# A minibinder against a Chitinophagaceae AIG2-like protein

Our target was a gamma-glutamylcyclotransferase AIG2-like domain-containing protein from Chitinophagaceae: MTNLMQPDIYRLFVYGSLRSGFHNSVYNYISRYFVFDGMGTVQGKLFDMGEYPAAIPCTEEYFIIGELYHIAQVEEFGWVMEQLDDYEGLLVEPGGIPLYRRELVNVLFKNTAVTSWMYWYNRPVTNEPRIESGDYVAYKMRIGK

The starting design was this 63-residue minibinder: MMTLEEAIAKMTDDEVVEKVEGASEKIAELLAQGYGYEDLEPYFEILDAAHEKFEKEKEEEEQ

Predicted starting complex, target first:
Amino acid sequence: MTNLMQPDIYRLFVYGSLRSGFHNSVYNYISRYFVFDGMGTVQGKLFDMGEYPAAIPCTEEYFIIGELYHIAQVEEFGWVMEQLDDYEGLLVEPGGIPLYRRELVNVLFKNTAVTSWMYWYNRPVTNEPRIESGDYVAYKMRIGK
Amino acid sequence: MMTLEEAIAKMTDDEVVEKVEGASEKIAELLAQGYGYEDLEPYFEILDAAHEKFEKEKEEEEQ
């Protein structure tokens, strides 16, 4: 599936290490170029991979809780996303499997569905535990950190 | 009458995390049952308030 014919979308939905609750250098990058719009949900399953989360799209009634943002300066979106793509492991050696992939999704936000970019996990999930709440930040804070 | 933001601000970090996880679980449960936004809104308000608290703490940390 390609999104080359899609309209330009300047929103980003984050659910993992890019979320505000981790206060790391990557979140500082997000907060520098994006403006927070509010909390929302995306249909999908969320798993604990130990060092990072895995969001997997699904048709079942499972949901992921996350933060919705929009770019502060529209003209900067392209290069800002190139840096995030690099960080999220989309750029791999020939024949490699990217760690994450970026796709457009519908986010339930307030009383409407809005289109946003999101990073899905792009490798297999086998025996890792599913995060029942769909909220990675709350989950990680509760279990010890 | 105390606002949600005022209530969240008085909580310890552990209390906020528990409140947020409970709200997220309820949102997931209600969405799976087909409930609309009106029934989810109070729980999203909790999540938004918690986010605001964390952002305020970050700003104070940066001074």
């Amino acid at each position: 599936m390609t999104n080359l014919m899609q309209p330009d979308i300047y929103r980003l939905f984050v659910y993992g290490s890019l979320r505000s609750g981790f206060h790391n250098s990557v979140y500082n990058y997000i907060s520098r170029y994006f403006v927070f719009d509010g909390m929302g949900t995306v249909q999908g399953k969320l798993f604990d991979m130990g060092e990072y989360p895995a969001a997997i799209p699904c048709t079942e009634e499972y949901f992921i809780i996350g933060e919705l943002y929009h770019i502060a300066q529209v003209e900067e979106f392209g290069w800002v996303m190139e840096q995030l793509d690099d960080y999220e492991g989309l750029l791999v050696e020939p024949g490699g499997i990217p760690l994450y992939r970026r796709e457009l999704v519908n986010v339930l936000f307030k009383n409407t569905a809005v289109t946003s970019w999101m990073y899905w996990y792009n490798r297999p999930v086998t025996n890792e535990p599913r995060i029942e709440s769909g909220d990675y930040v709350a989950y990680k804070m509760r279990i010890g950190k | 009458m105390m606002t949600l933001e005022e209530a969240i601000a008085k909580m310890t970090d552990d209390e906020v995390v528990e409140k947020v996880e409970g709200a997220s679980e309820k949102i997931a449960e209600l969405l799976a049952q087909g409930y609309g936004y009106e029934d989810l809104e109070p729980y999203f308000e909790i999540l938004d308030a918690a986010h605001e608290k964390f952002e305020k703490e970050k700003e104070e940390e940066e001074q």

Two binder helices covered the site. Helix 2 ran from the target's Met141 and Arg142, past Asp135, to Ile65 and Phe63. Helix 3 crossed the target strand carrying Met39 and reached Glu67 and Tyr27.

Every structure and outcome here was a computer prediction, based on a model's assessment of the interface, and none was measured. Each variant was made from, and compared with, the best design so far, which I'll call the template.

## Helix 2 and the edges of the site

The first variant combined L31V and E62G. Binder Leu31 had packed against the target's Thr41, Phe63 and Leu108, while Glu62 only grazed target Asn28. The pair ranked far worse. No reliable binding pose emerged, perhaps because valine was too short to fill leucine's place.

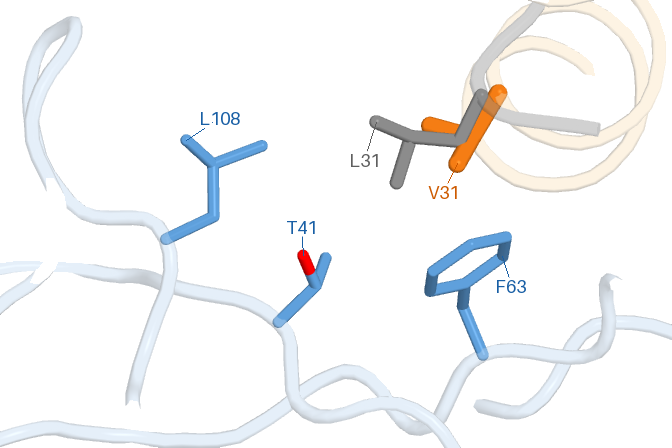
L31V is shown with the old side chain in gray, the new one in orange, and target Thr41, Phe63 and Leu108 in blue. Throughout, dashed lines are the polar contacts of just the one model drawn; the description keeps to bonds found in a majority of the models.

Next came E21Q and Y37T. Binder Glu21 had touched target Ala138 and formed a salt bridge with Arg142, and Tyr37 had rested on target Lys110 and Asn111. Predicted affinity fell. Both new residues made only glancing contacts, so the lost charge, the lost ring or both may have mattered.

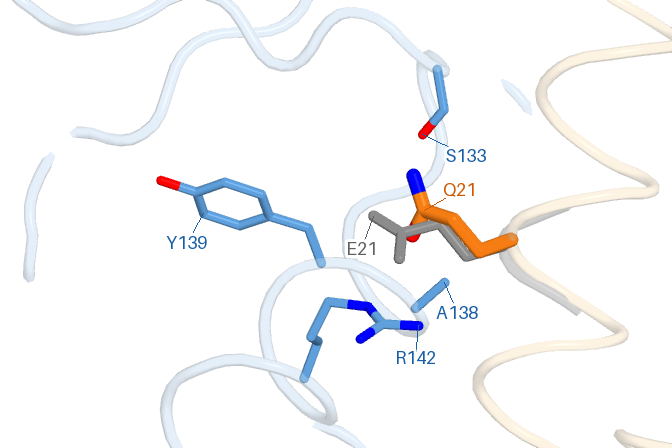
E21Q is shown near target Ala138, Tyr139 and Arg142.

I27M, alone, replaced an isoleucine that lay against target Ile65. The calculation disfavored it. The binder could no longer be placed with confidence, suggesting that this spot suited a compact, branched side chain better than a long, flexible one.

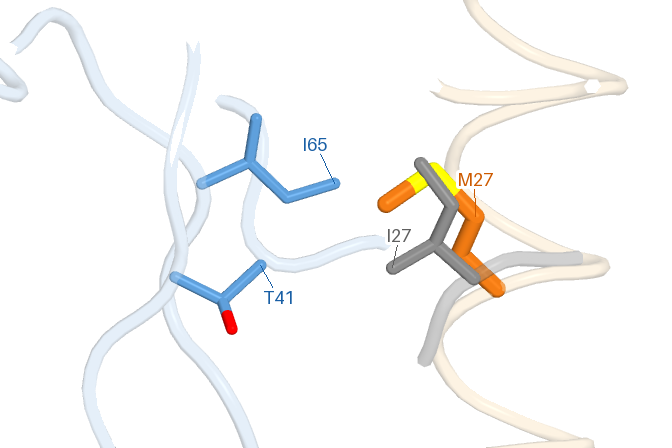
I27M is shown beside target Thr41 and Ile65.

## Around the target's Tyr27, Met141 and Asp135

F54Q and K58V changed a phenylalanine on target Met141 and a lysine that touched target Tyr27 and hydrogen-bonded to Asn28. Predicted binding was essentially unchanged. Neither new residue kept a steady contact, so the old contacts probably contributed little.

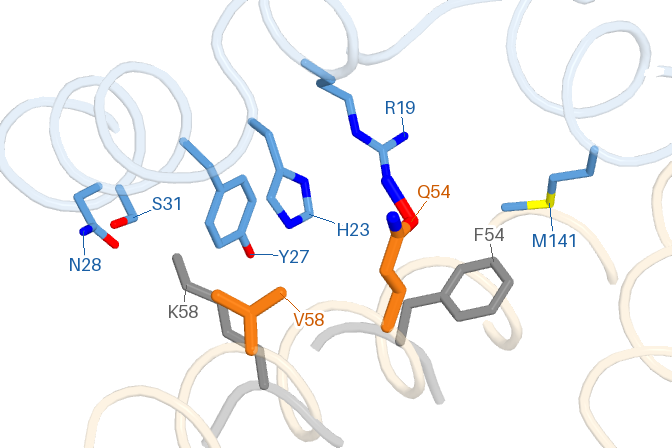
F54Q and K58V are shown with target Tyr27, Asn28 and Met141.

K58F then replaced the same lysine, together with V17F, where valine had met target Met141 and Arg142. This variant ranked better and became the template. Phe17 packed against target Met141, and Phe58 against target His23 and Tyr27. The rings plausibly buried more surface, though neither was tested alone.

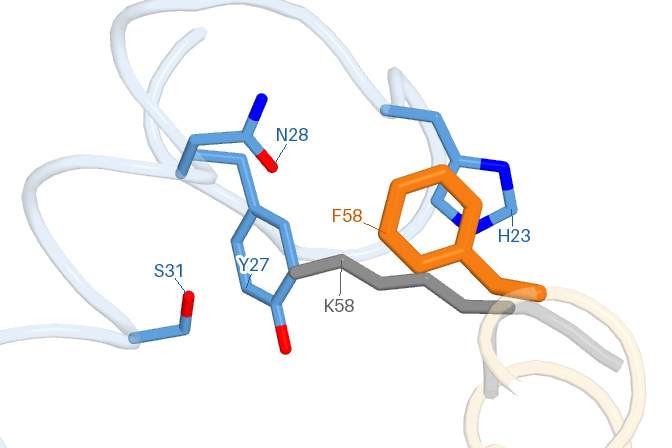
K58F is shown with target His23, Tyr27 and Asn28.

F17Q and S24I exchanged that ring on target Met141 and a serine hydrogen-bonded to target Asp135. Predicted affinity fell sharply, and there was no dependable pose. Isoleucine cannot supply serine's side-chain hydrogen bond and glutamine is far less hydrophobic than phenylalanine, so either could have been responsible.

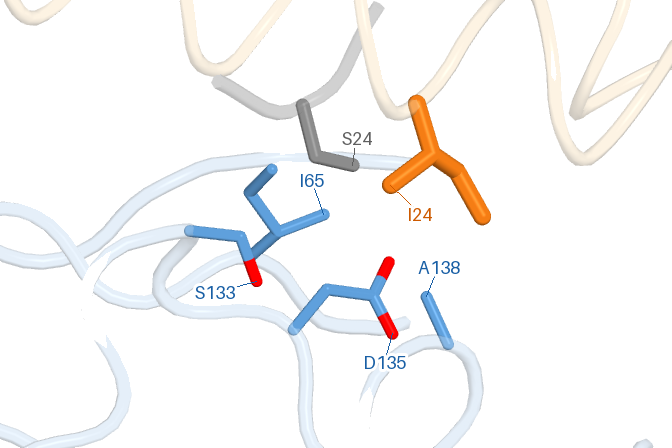
S24I is shown among target Ile65, Ser133 and Asp135.

## The target's strands and neighboring loops

F44W and L47Y enlarged two binder residues on target Met39, with Phe44 also covering target Gly40 and Thr41. The pair was strongly disfavored by the calculation. Yet both new rings reached target Ile65, and Tyr47 hydrogen-bonded to target Arg19 and Asp135. Binder Asp48 lost its bond to the target's Met39 backbone, so the added bulk may have unseated the helix.

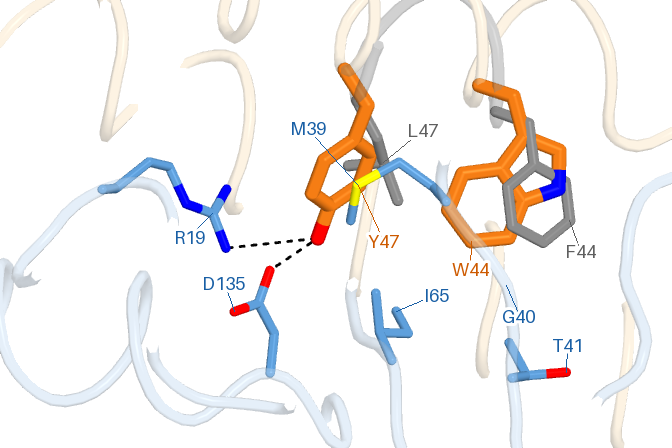
F44W and L47Y are shown with target Arg19, Met39, Ile65 and Asp135.

F54R replaced a ring that by now only brushed target His23. Predicted binding improved, and the replacement was carried forward. Arg54 formed a salt bridge with target Glu67 and a hydrogen bond to Ser20, which apparently outweighed the nearby positive charge of target Arg19.

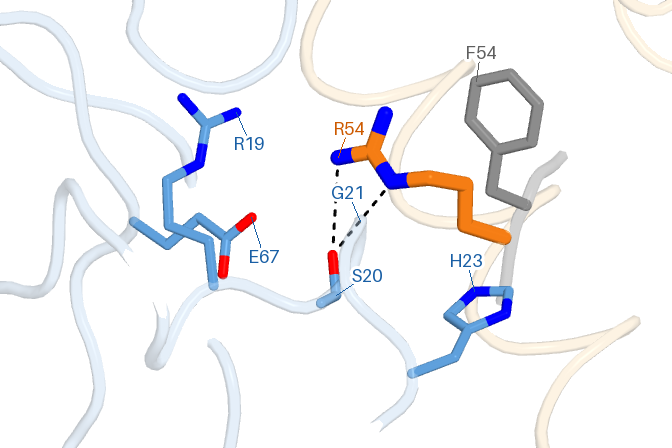
F54R is shown with target Arg19, Ser20 and Glu67.

A28N came with E55A. Binder Ala28 had touched target Ser133, and Glu55 had hydrogen-bonded to target Tyr27. The calculation favored the pair, giving a new template. The binder's Asn28 bonded to the backbones of target Phe63 and Ser133, while Ala55 scarcely reached target Tyr27. Bridging two target segments was a plausible source of the gain, but it was not isolated.

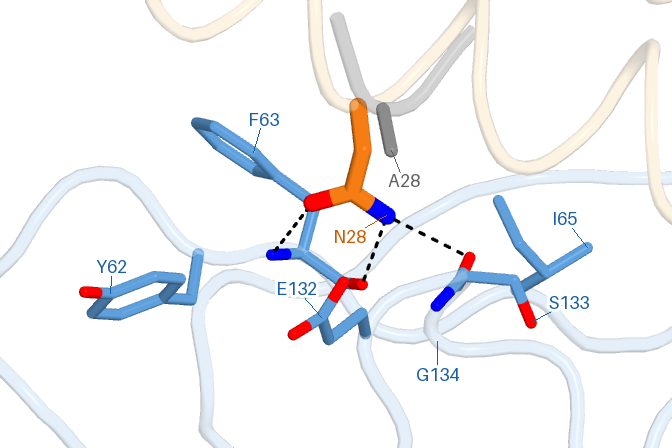
A28N is shown with target Phe63 and Ser133.

L31A shortened the leucine on target Thr41, Phe63 and Leu108, while H51L replaced a histidine that lay on target Phe36 and hydrogen-bonded to Ser20 and Glu67. This was predicted to be highly deleterious. Ala31 retained only target Phe63, Leu51 made faint contacts, and binder Asp48 let go of target Met39. Lost packing and lost hydrogen bonds could both have contributed.

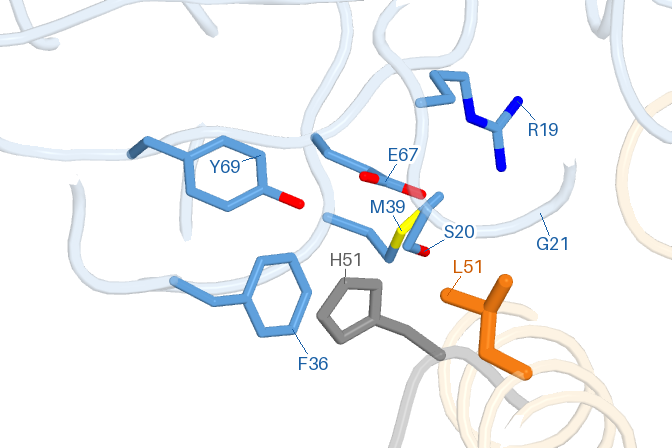
H51L is shown with target Ser20, Phe36 and Glu67.

## The loops at the target's His23 and Glu61

I27V and F58Y altered the isoleucine on target Ile65 and the ring on target His23, Tyr27 and Asn28. The variant ranked about the same and was not kept. Val27 preserved its contact, consistent with a preference for branching there. Tyr58 added hydrogen bonds to target Asn28 and the Asn24 backbone, which may merely have replaced bonds to water.

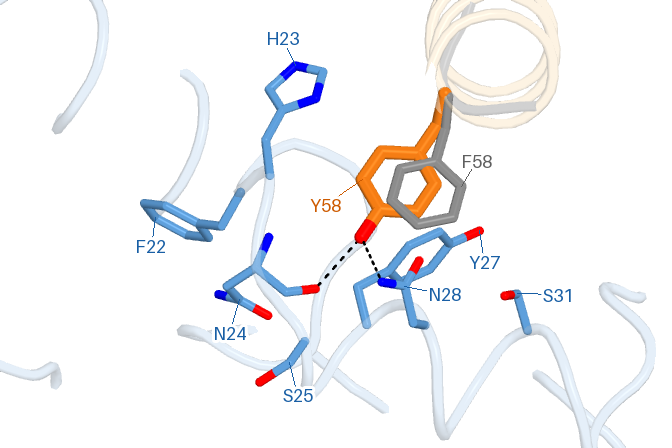
F58Y is shown with target His23, Asn24, Tyr27 and Asn28.

H51I and F58N revisited the histidine bonded to target Ser20 and Glu67, along with that same ring. Predicted binding was reduced. Ile51 sat against target Phe36, Met39 and Glu67, and Asn58 engaged only target His23. As with leucine at 51, a nonpolar side chain may have been a poor trade for histidine's hydrogen bonds.

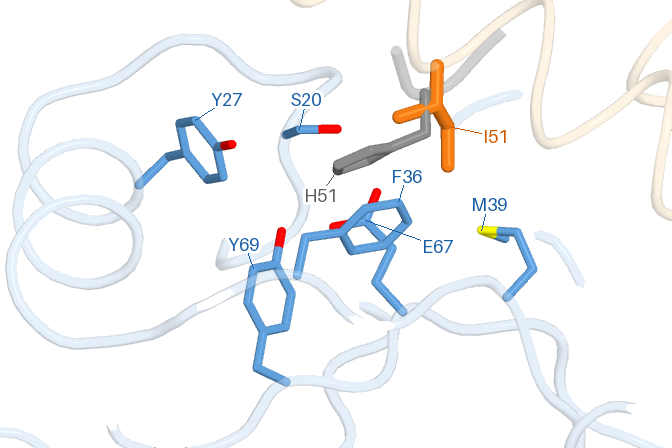
H51I is shown with target Phe36, Met39 and Glu67.

A32R lengthened an alanine that skimmed target Glu61 and Phe63. It was predicted to be neutral, so the template stood. Arg32 bonded to the backbone of target Glu61, a gain perhaps offset by the cost of ordering a flexible side chain.

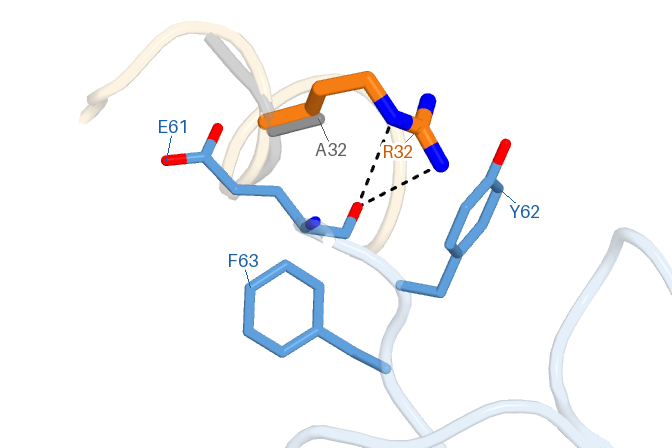
A32R is shown beside target Glu61, Tyr62 and Phe63.

## Across the faces of helices 2 and 3

F17M and S24T changed the ring on target Val137 and Met141 and the serine touching target Ile65 and Asp135. The variant ranked worse. Met17 reached target Met141, Arg142 and Lys145, but Thr24 lacked the hydrogen bond to target Asp135, and binder Glu21 lost packing. Even conservative replacements seemed able to disturb this stretch.

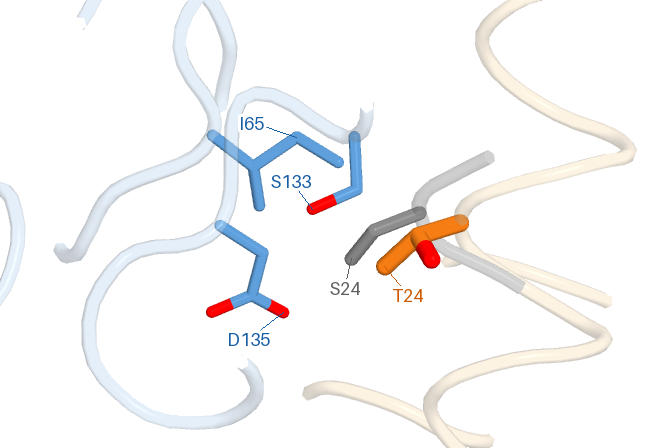
S24T is shown with target Ile65, Ser133 and Asp135.

E52R replaced a glutamate that hardly met target Phe36, and F58K removed the ring from target His23, Tyr27 and Asn28. Predicted affinity held roughly level, and neither was adopted. Arg52 found no stable partner and Lys58 touched only target Tyr27. This hinted that the earlier gain from V17F and K58F owed more to Phe17.

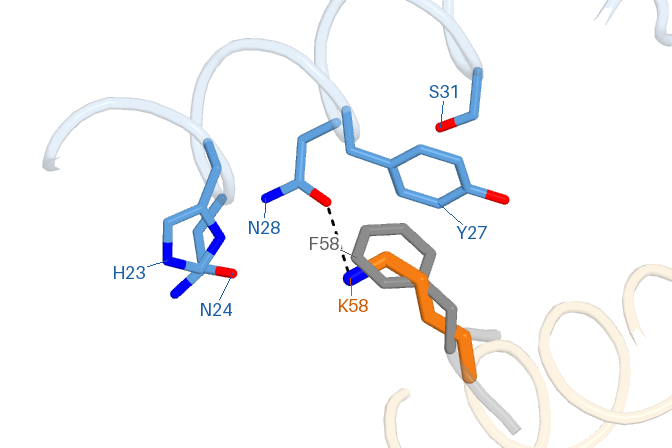
F58K is shown with target His23, Tyr27 and Asn28.

F58S took away the same ring, while L47I reshaped the leucine on target Met39. Predicted binding was greatly reduced. Ile47 still touched target Met39 and Ser58 bonded to target His23, but binder Asp48 and His51 lost their bonds to target Met39 and Glu67. Since lysine had been tolerated at 58, isoleucine's branching near the backbone was a reasonable, unproven suspect.

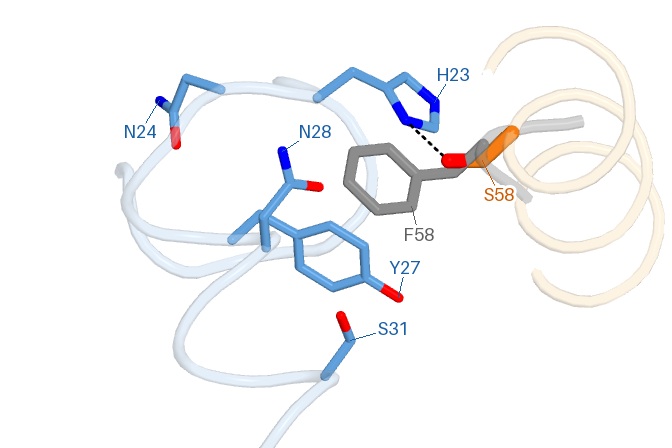
F58S is shown with target His23, Asn24 and Tyr27.

F17Q and F44L removed the rings lying on target Val137 and Met141 and on target Met39 through Thr41. The calculation disfavored this variant. Gln17 still met target Met141 and bonded to the Ala138 backbone, but Leu44 only just reached target Met39. Lost aromatic packing at either position was a likely cause.

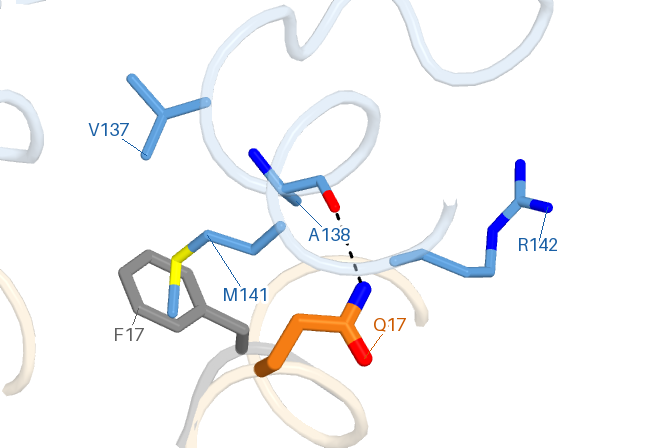
F17Q is shown with target Val137, Ala138, Met141 and Arg142.

## The whole interface

The best design carried V17F, A28N, F54R, E55A and K58F, and it ranked far better than the start, with a confidently predicted interface: MMTLEEAIAKMTDDEVFEKVEGASEKINELLAQGYGYEDLEPYFEILDAAHEKRAKEFEEEEQ

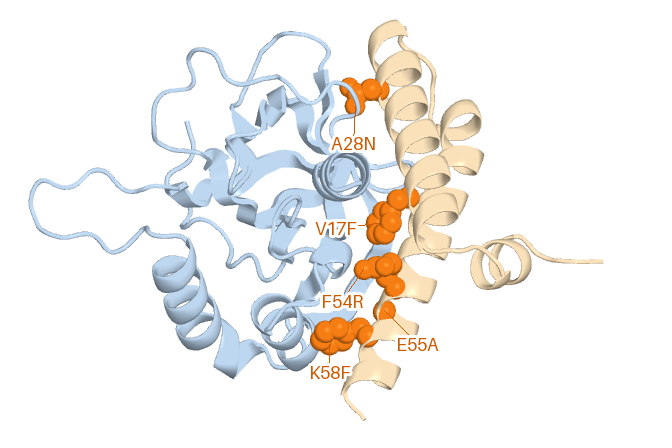
The final complex is shown with the target in pale blue, the binder in pale orange, and side chains that differ from the start as orange spheres.

So what did this target want? The predictions favored a closely fitted hydrophobic center: binder Leu31 on target Phe63 and Leu108, isoleucine or valine at 27 on target Ile65, and Phe44 and Leu47 over target Met39. Farther out, they favored Phe17 on target Met141.

They also favored matched polar partners: binder Glu21 with target Arg142, Ser24 with target Asp135, His51 with target Ser20 and Glu67, and binder Asn28 and Asp48 with the target backbone. Arginine at 54 was the only gain tested alone, although its contacts did not persist in the final model. Binder positions 32, 52 and, within limits, 58 appeared more forgiving.

Most of this evidence came from paired replacements. With that caution, the predictions argued against shrinking Leu31, resizing or reshaping the side chains at 44 and 47, putting methionine at 27, or trading the hydrogen bonds at 24 and 51 for nonpolar bulk.